Reshaping a minibinder for ribosomal protein uS5

The target is small ribosomal subunit protein uS5 from Trueperaceae, possibly a single domain of it: MAETDFEDKVIFIRRTAKTYQGGRRFRFGAMVAIGDRNGRVGIGLGKAKEVPLAVQKGQYVARRNLIEVPIEEPGTIPHEVLGQHGTSRVMLKPAGAGTGVIAGSVPRAIVELAGFRNLLTKELGSRNQTNVAYAVMDGLRQLKTFEEAKREREAAQ

The starting binder has 88 residues: EEEEMTEEEFLEQMDKMALFYVKKMEKKFGIDKEFFMKLFRKYFKKGNFEKFFEEMREKFGENDKLRKDVKYFMKVMILFEEQFKRER

Computed backbone of the complex, before any changes:
Amino acid sequence: MAETDFEDKVIFIRRTAKTYQGGRRFRFGAMVAIGDRNGRVGIGLGKAKEVPLAVQKGQYVARRNLIEVPIEEPGTIPHEVLGQHGTSRVMLKPAGAGTGVIAGSVPRAIVELAGFRNLLTKELGSRNQTNVAYAVMDGLRQLKTFEEAKREREAAQ
Amino acid sequence: EEEEMTEEEFLEQMDKMALFYVKKMEKKFGIDKEFFMKLFRKYFKKGNFEKFFEEMREKFGENDKLRKDVKYFMKVMILFEEQFKRER
Repeated sequence: MAETDFEDKVIFIRRTAKTYQGGRRFRFGAMVAIGDRNGRVGIGLGKAKEVPLAVQKGQYVARRNLIEVPIEEPGTIPHEVLGQHGTSRVMLKPAGAGTGVIAGSVPRAIVELAGFRNLLTKELGSRNQTNVAYAVMDGLRQLKTFEEAKREREAAQ
Repeated sequence: EEEEMTEEEFLEQMDKMALFYVKKMEKKFGIDKEFFMKLFRKYFKKGNFEKFFEEMREKFGENDKLRKDVKYFMKVMILFEEQFKRER
């Protein structure tokens, strides 16, 4: 795996509420996506007292949680899926050439780094950014190529 | 009830973030940390992102890897501003 094949993007930064040492202390969360735009993508949430450390932790987690996803012509998913995490749900639907990625900022960052060029997304339920990010990854993990789905049906008979 | 970040705390966090990234760029590329921080405070912290990038390019030239790291730094900093500076 070559480092030059992967791109990092910080999707969002949030301040967390935990302050424990007397006086004002900030803790930050950073959601990082990493992908090669060629079917590999991961996300990671890092938490730290300083933003760059939170980003660094998010990068580490994202790299350890990479998944492979099928990309079909014209740069879309092979079938519709519903991703879920907590009360967040994200529907992902195939789209034709010229549609582009129709998504809010969080799902867009993830699916574009994965390499999708045409995709419809819809956030259903909670729009909490962390849960939405995990819901997208849950949906992407469910994707199967036509040949994989056919093979699995035949094996189950 | 969460406490909002004061402007002073926000600006201090921006400096800490810049110092963290410039230390890495100094180790990787040998850039002048004090010069970087001078440009950052003079231009970037005042909202002039384009001038900051132009001055960085003029000083550090055609190093594509450095340019990419500077762009990544700027994206992270801009995102941080978007997330925290507009609380009113």

The site spans strands carrying the target's Val10, Phe12, Ile13 and Phe28, a helix carrying Val51, Pro52, Leu53 and Val55, and a basic stretch with Arg14, Arg15, Lys18 and Arg24. The binder meets it with an N-terminal loop and its first and fourth helices. All structures and outcomes here are computed, so every effect on binding is a prediction. Each design makes swaps in the parent sequence, the best binder so far, and is compared with it.

What does V76M+L79F do to the fourth helix? Val76 grazes the target's Val10 and Ile13, while Leu79 rests on Val10, Phe12 and Ile13. The design comes out far behind in the prediction, with no reliable binding position. Both side chains grow, so crowding against the strand is a plausible cause.

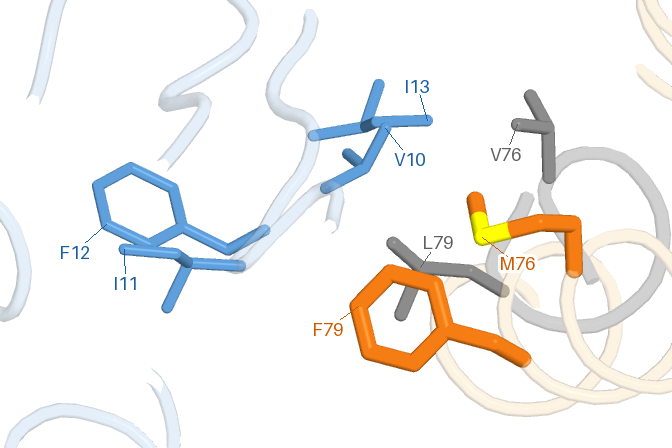
L79F and V76M near the target's Val10, Phe12 and Ile13, with old side chains gray, new ones orange and target residues blue. Throughout, dashed lines are the polar contacts of just the one model drawn; the text follows the consensus of the predictions, so the two can differ.

How about L79Q+Q83F? Leu79 covers that same hydrophobic patch, and Gln83 leans on the target's Ile13. This pair comes out behind, and its placement is uncertain. A polar glutamine probably suits the patch poorly, though Phe83 may contribute.

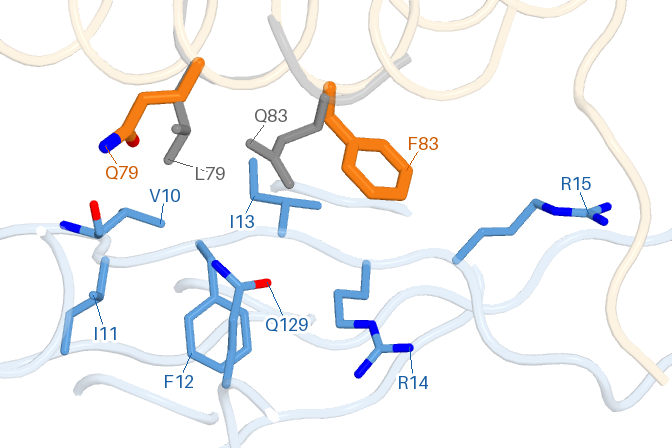
L79Q and Q83F, laid onto the parent's pose, near the target's Val10, Phe12, Ile13, Arg14 and Arg15.

What happens with E3D+Y72F? Glu3 makes a backbone hydrogen bond to the target's Arg15 and a salt bridge with Arg24. Tyr72 lies against the target's Asp8 and hydrogen-bonds to Gln59. The design comes out ahead in the prediction and becomes the parent sequence. Asp3 keeps the backbone bond and touches the target's Lys18, without the salt bridge. Phe72 loses the Gln59 bond but meets Val10 and Val55 as well as Asp8. A nonpolar ring may settle better among the valines, although either swap could supply the gain.

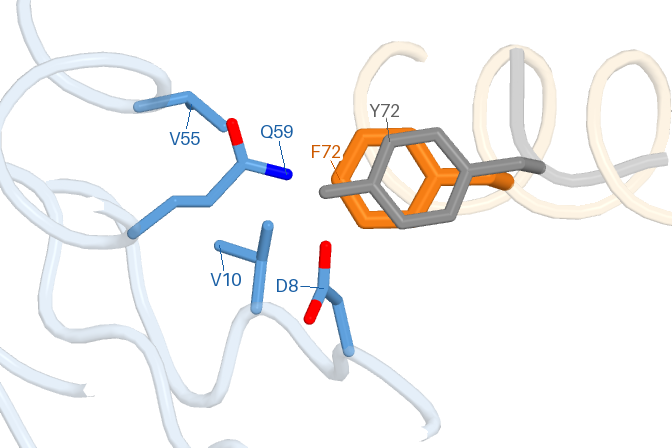
Y72F among the target's Asp8, Val10, Val55 and Gln59.

And F72Y+E87M? Phe72 sits by those valines, and Glu87, late in the fourth helix, forms a salt bridge with the target's Arg15. The prediction puts this design far behind. The binder shifts: Tyr72 only brushes the target's Asp8 and Val10, and Met87 hardly reaches Arg15. The binder's Glu9 takes over the salt bridge, while its Met5, Phe20 and Tyr21 lose contacts. The restored hydroxyl and the missing charge may together favor a poorer fit.

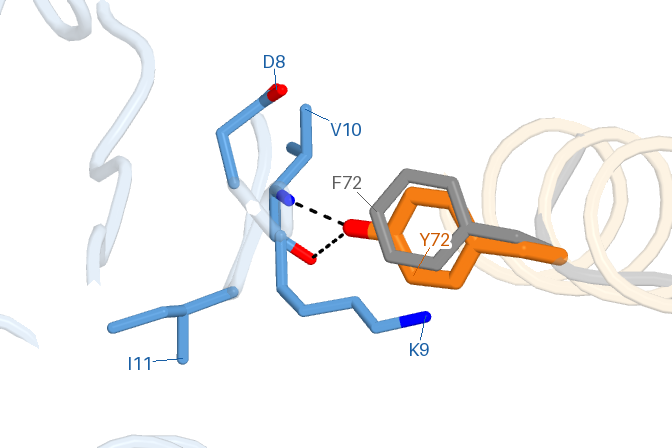
F72Y near the target's Asp8 and Val10, with the old binder laid onto the new pose.

What about E2M+F20A? Glu2 only skims the target's Arg24, while Phe20, in the first helix, covers the target's Pro52 and Leu53. The design comes out far behind and has no dependable pose. Alanine is probably too small to replace the ring's hydrophobic contact, though Met2 is not tested separately.

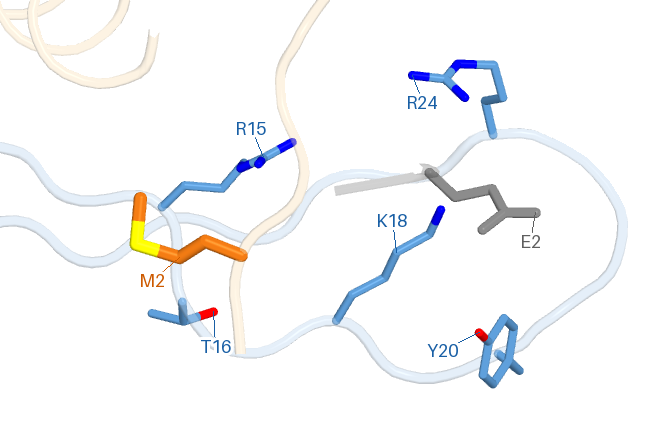
E2M, laid onto the parent's pose, near the target's Arg15, Lys18 and Arg24.

How does D3F+F20R fare? Asp3 touches the target's Arg15 and Lys18, and Phe20 lies over Pro52 and Leu53. It lands far behind in the prediction, with no convincing complex. Removing an acid beside basic residues and putting a charge on a nonpolar patch could each be costly.

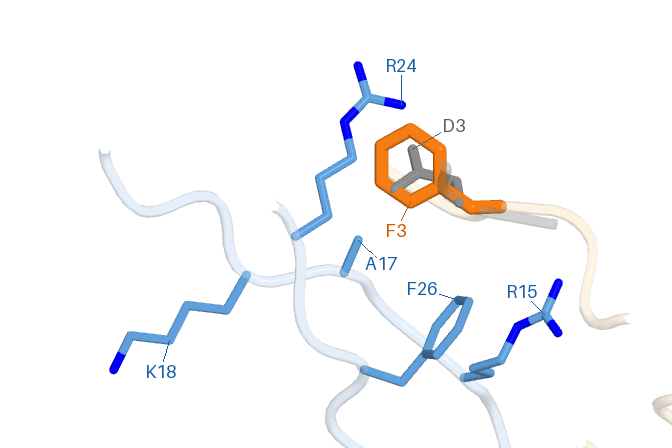
D3F near the target's Arg15, Lys18, Arg24 and Phe26.

What comes of F20Y+E87M? These swaps alter the ring on the target's Pro52 and Leu53 and the acid paired with Arg15. The design comes out far behind. Tyr20 keeps both neighbors, and Met87 lies against Arg15 without a salt bridge. The lost charge pairing or the added hydroxyl may matter, but such similar contacts hardly explain so large a drop.

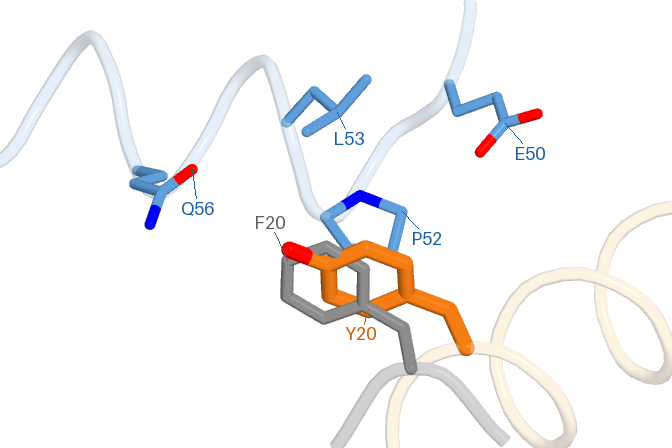
F20Y beside the target's Glu50, Pro52, Leu53 and Gln56.

What is the effect of M5R+Y21H? Met5 rests on the target's Phe26 and Phe28, and Tyr21 on its Pro52. This design falls far behind, and the model cannot place it with confidence. Arg5 brings positive charge near the target's arginines, and histidine offers proline a smaller, more polar ring. Either could be responsible.

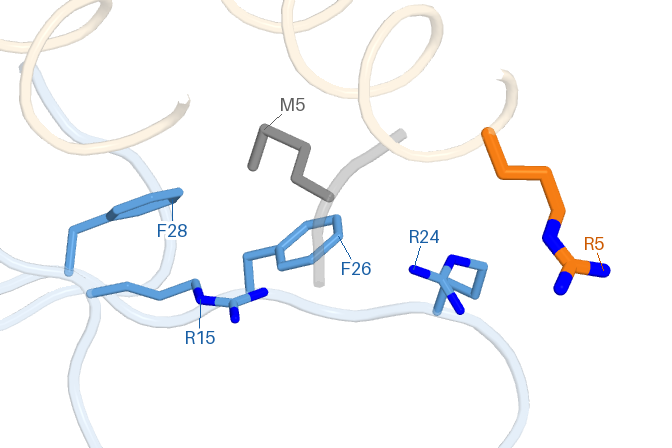
M5R, laid onto the parent's pose, near the target's Arg15, Arg24, Phe26 and Phe28.

Where does E1S+E87Q land? Glu1 has no lasting contact, and Glu87 pairs with the target's Arg15. The design comes out about level in the prediction, so the parent sequence stays. Ser1 remains free, and Gln87 just grazes Arg15. The salt bridge thus seems dispensable here, and its loss alone is unlikely to explain the Met87 designs.

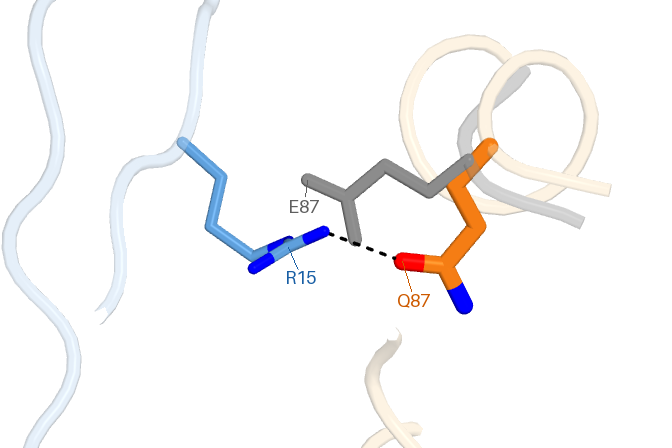
E87Q beside the target's Arg15.

What does F72Q+V76I do? Phe72 contacts the target's Asp8, Val10 and Val55, while Val76 lightly touches Val10, Ile13, Val51 and Val55. The pair comes out behind. Gln72 hydrogen-bonds to Asp8 but leaves the valines, Ile76 settles against Val10, and the binder's Met5 loses the target's Phe26. The new contacts may not repay the loss of the ring.

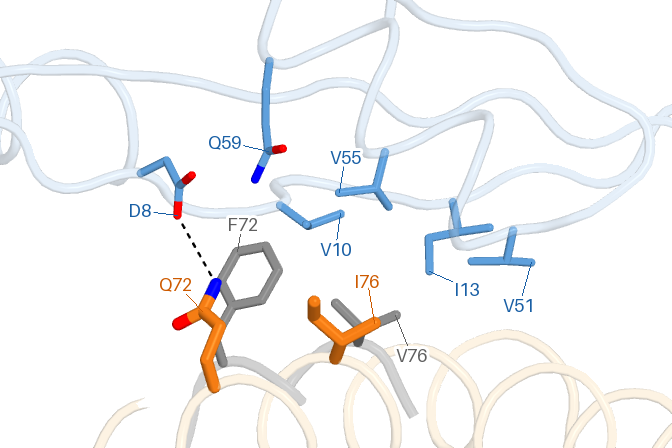
F72Q and V76I among the target's Asp8, Val10, Ile13, Val51 and Val55.

How about F20Y+Y21F, which moves a hydroxyl from one ring to the next? Both residues touch the target's Pro52, and Phe20 also reaches Leu53. The prediction leaves this design far behind, without a trustworthy pose. The two rings appear not to be interchangeable, though the contacts do not show why.

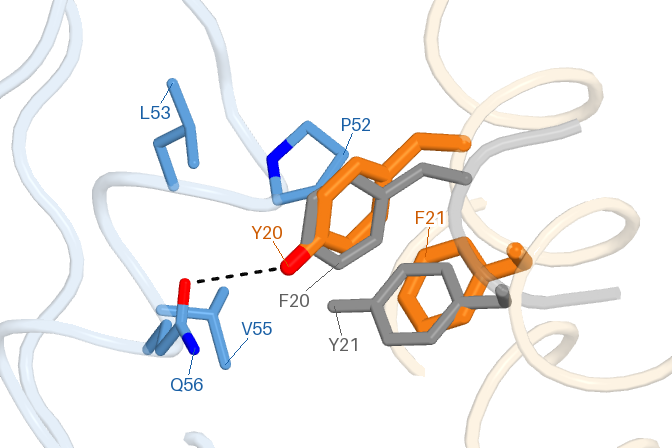
F20Y and Y21F near the target's Pro52, Leu53, Val55 and Gln56.

What happens with K75N+Q83E? Lys75 has no consistent partner, and Gln83 now leans on the target's Arg14. The design comes out ahead in the prediction and is the new parent sequence. Asn75 hydrogen-bonds to the backbone of the target's Val10. Glu83 lies along Ile13, Arg14 and Arg15 and bonds to Arg15's backbone. The binder's Gln13 also gains a hydrogen bond to the target's Glu50. Both swaps plausibly help, by gripping the strand and making the binder more negative near arginines.

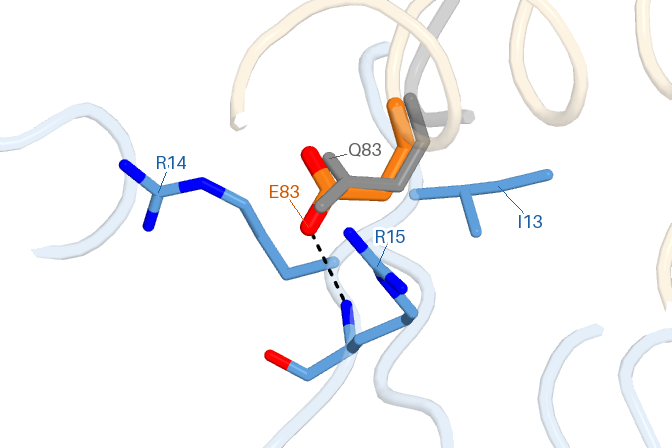
Q83E beside the target's Ile13, Arg14 and Arg15.

And D3Q+Q13H? In this parent, Asp3 only brushes the target's Arg15, Lys18 and Phe26, and Gln13 bonds to Glu50. The two designs come out roughly even, and the parent is kept. Gln3 makes a backbone hydrogen bond to Arg15 and another hydrogen bond to the target's Arg24, while His13 trades Glu50 for the target's Phe28. Gains and losses may cancel.

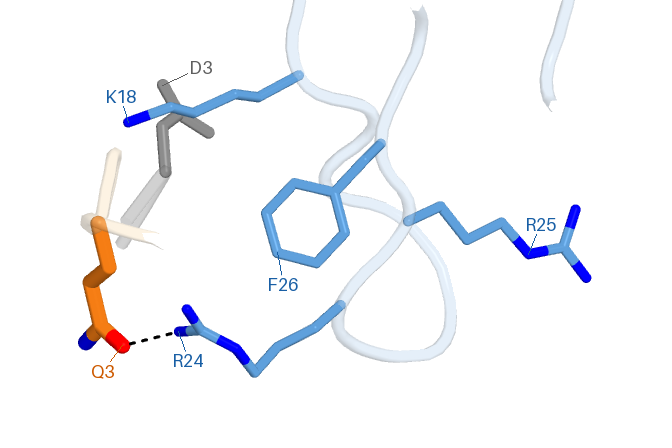
D3Q near the target's Lys18, Arg24, Arg25 and Phe26.

What comes of F72Q+E87D? Phe72 still meets the target's Asp8, Val10 and Val55, and Glu87 still pairs with Arg15. This design comes out far behind in the prediction. Gln72 again holds only Asp8, and Asp87 loses touch with the target, apparently too short to reach. With the valines uncovered as well, the fourth helix may be loosened at two points.

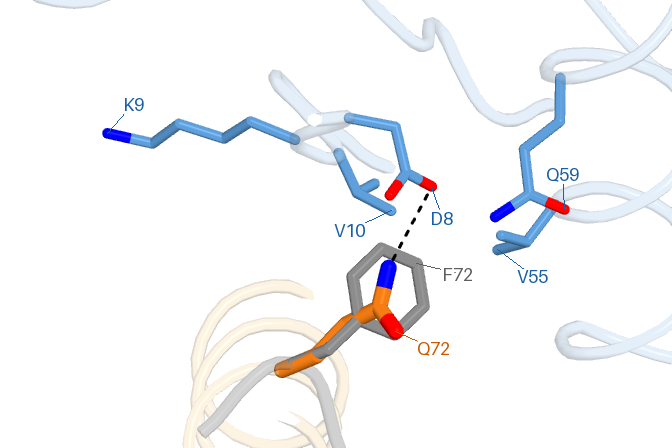
F72Q near the target's Asp8, Val10, Val55 and Gln59.

How does F20I+E83Q fare? Phe20 rests on the target's Pro52, and Glu83 runs along Ile13, Arg14 and Arg15. It comes out behind. Ile20 touches the target's Glu50 and Pro52, but Gln83 loses Arg15, and the binder's Asn75 loses its backbone bond. This suggests the acid helps seat the helix, though losing the ring at position 20 may also count.

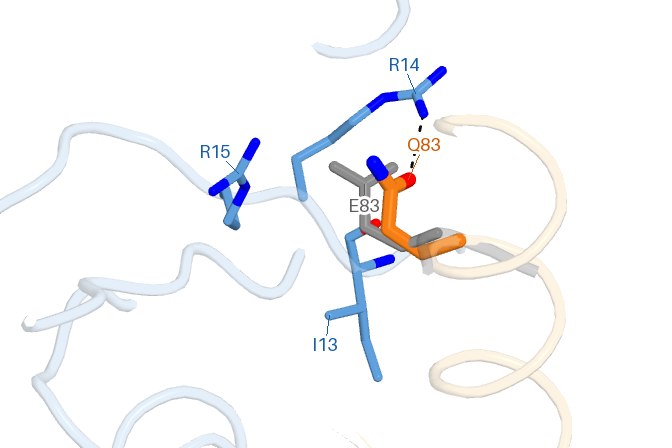
E83Q beside the target's Ile13, Arg14 and Arg15.

What about E1S+Y21F? Glu1 is free of the target, and Tyr21 lies against its Pro52. The prediction has this design far behind. Ser1 skims the target's Arg24, Phe21 has no lasting contact, and the binder's Gln13 loses its bond to Glu50. Since E1S appeared earlier in a level design, Y21F is the likelier cause. The hydroxyl may help position the ring.

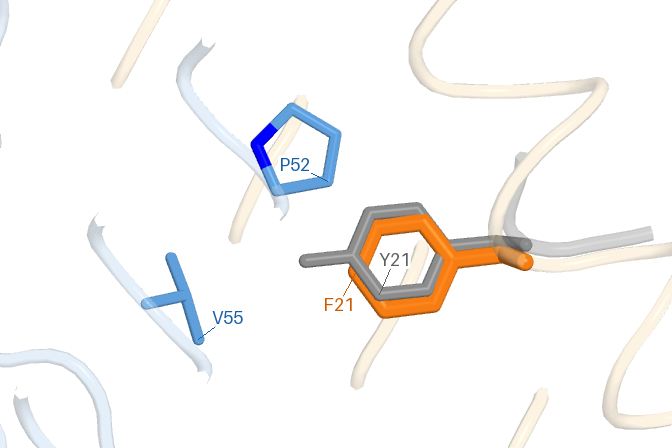
Y21F near the target's Pro52 and Val55.

What does E1P+E4P do to the loop? Glu1 has no regular partner, and Glu4 grazes the target's Arg15 and Phe26. The design comes out ahead in the prediction and is carried forward. Pro1 stays free, Pro4 makes a backbone hydrogen bond to the target's Arg24, and the binder's Glu2 gains contact with Lys18, although Gln13 loses Glu50. Proline restricts the backbone, so the pair may hold the loop in a shape that fits.

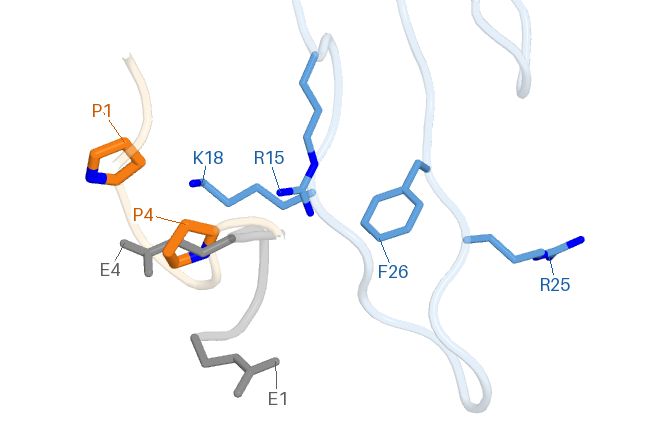
E4P and E1P near the target's Arg15, Lys18, Arg25 and Phe26.

The best design overall carries E1P+E3D+E4P+Y72F+K75N+Q83E and comes out far ahead of the start, with a confidently predicted interface: PEDPMTEEEFLEQMDKMALFYVKKMEKKFGIDKEFFMKLFRKYFKKGNFEKFFEEMREKFGENDKLRKDVKFFMNVMILFEEEFKRER

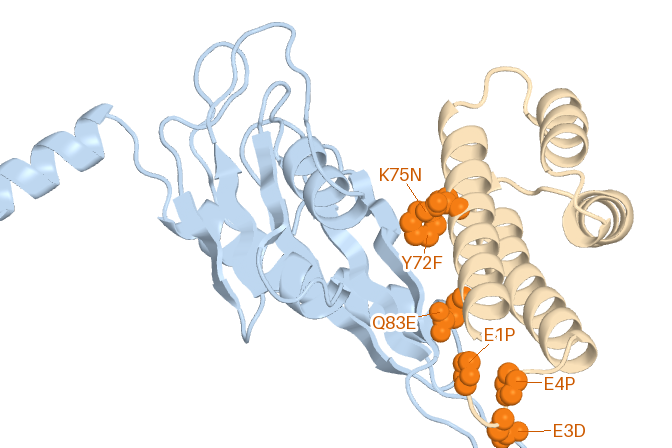
The final complex, with the target pale blue, the binder pale orange and side chains that differ from the start as orange spheres.

The predictions favor a hydrophobic center on the binder: Met5 on the target's Phe26 and Phe28, Met17 on Val51 and Pro52, Phe20 and Tyr21 around Pro52, Phe72 by Val10 and Val55, Leu79 on Val10, Phe12 and Ile13, and Phe80 on Phe28 and Val51. Met17 and Phe80 are never varied, so they are supported by contacts alone.

Around that center, the predictions favor backbone hydrogen bonds and well-placed acids. The binder's Asn75 and Glu83 hold the target's strand, and a loop containing proline follows its Arg15, Lys18 and Arg24. In the final model, the binder's Asp3 and Glu9 pair with the target's Arg24, Glu83 with Arg14, and Glu87 with Arg15, though glutamine seems tolerated at positions 3 and 87.

The predictions argue against replacing Phe20, Tyr21 or Leu79, even conservatively, and against glutamine at 72, arginine at 5, or methionine or aspartate at 87. Because every swap comes with a partner, these warnings are firmest where several designs agree.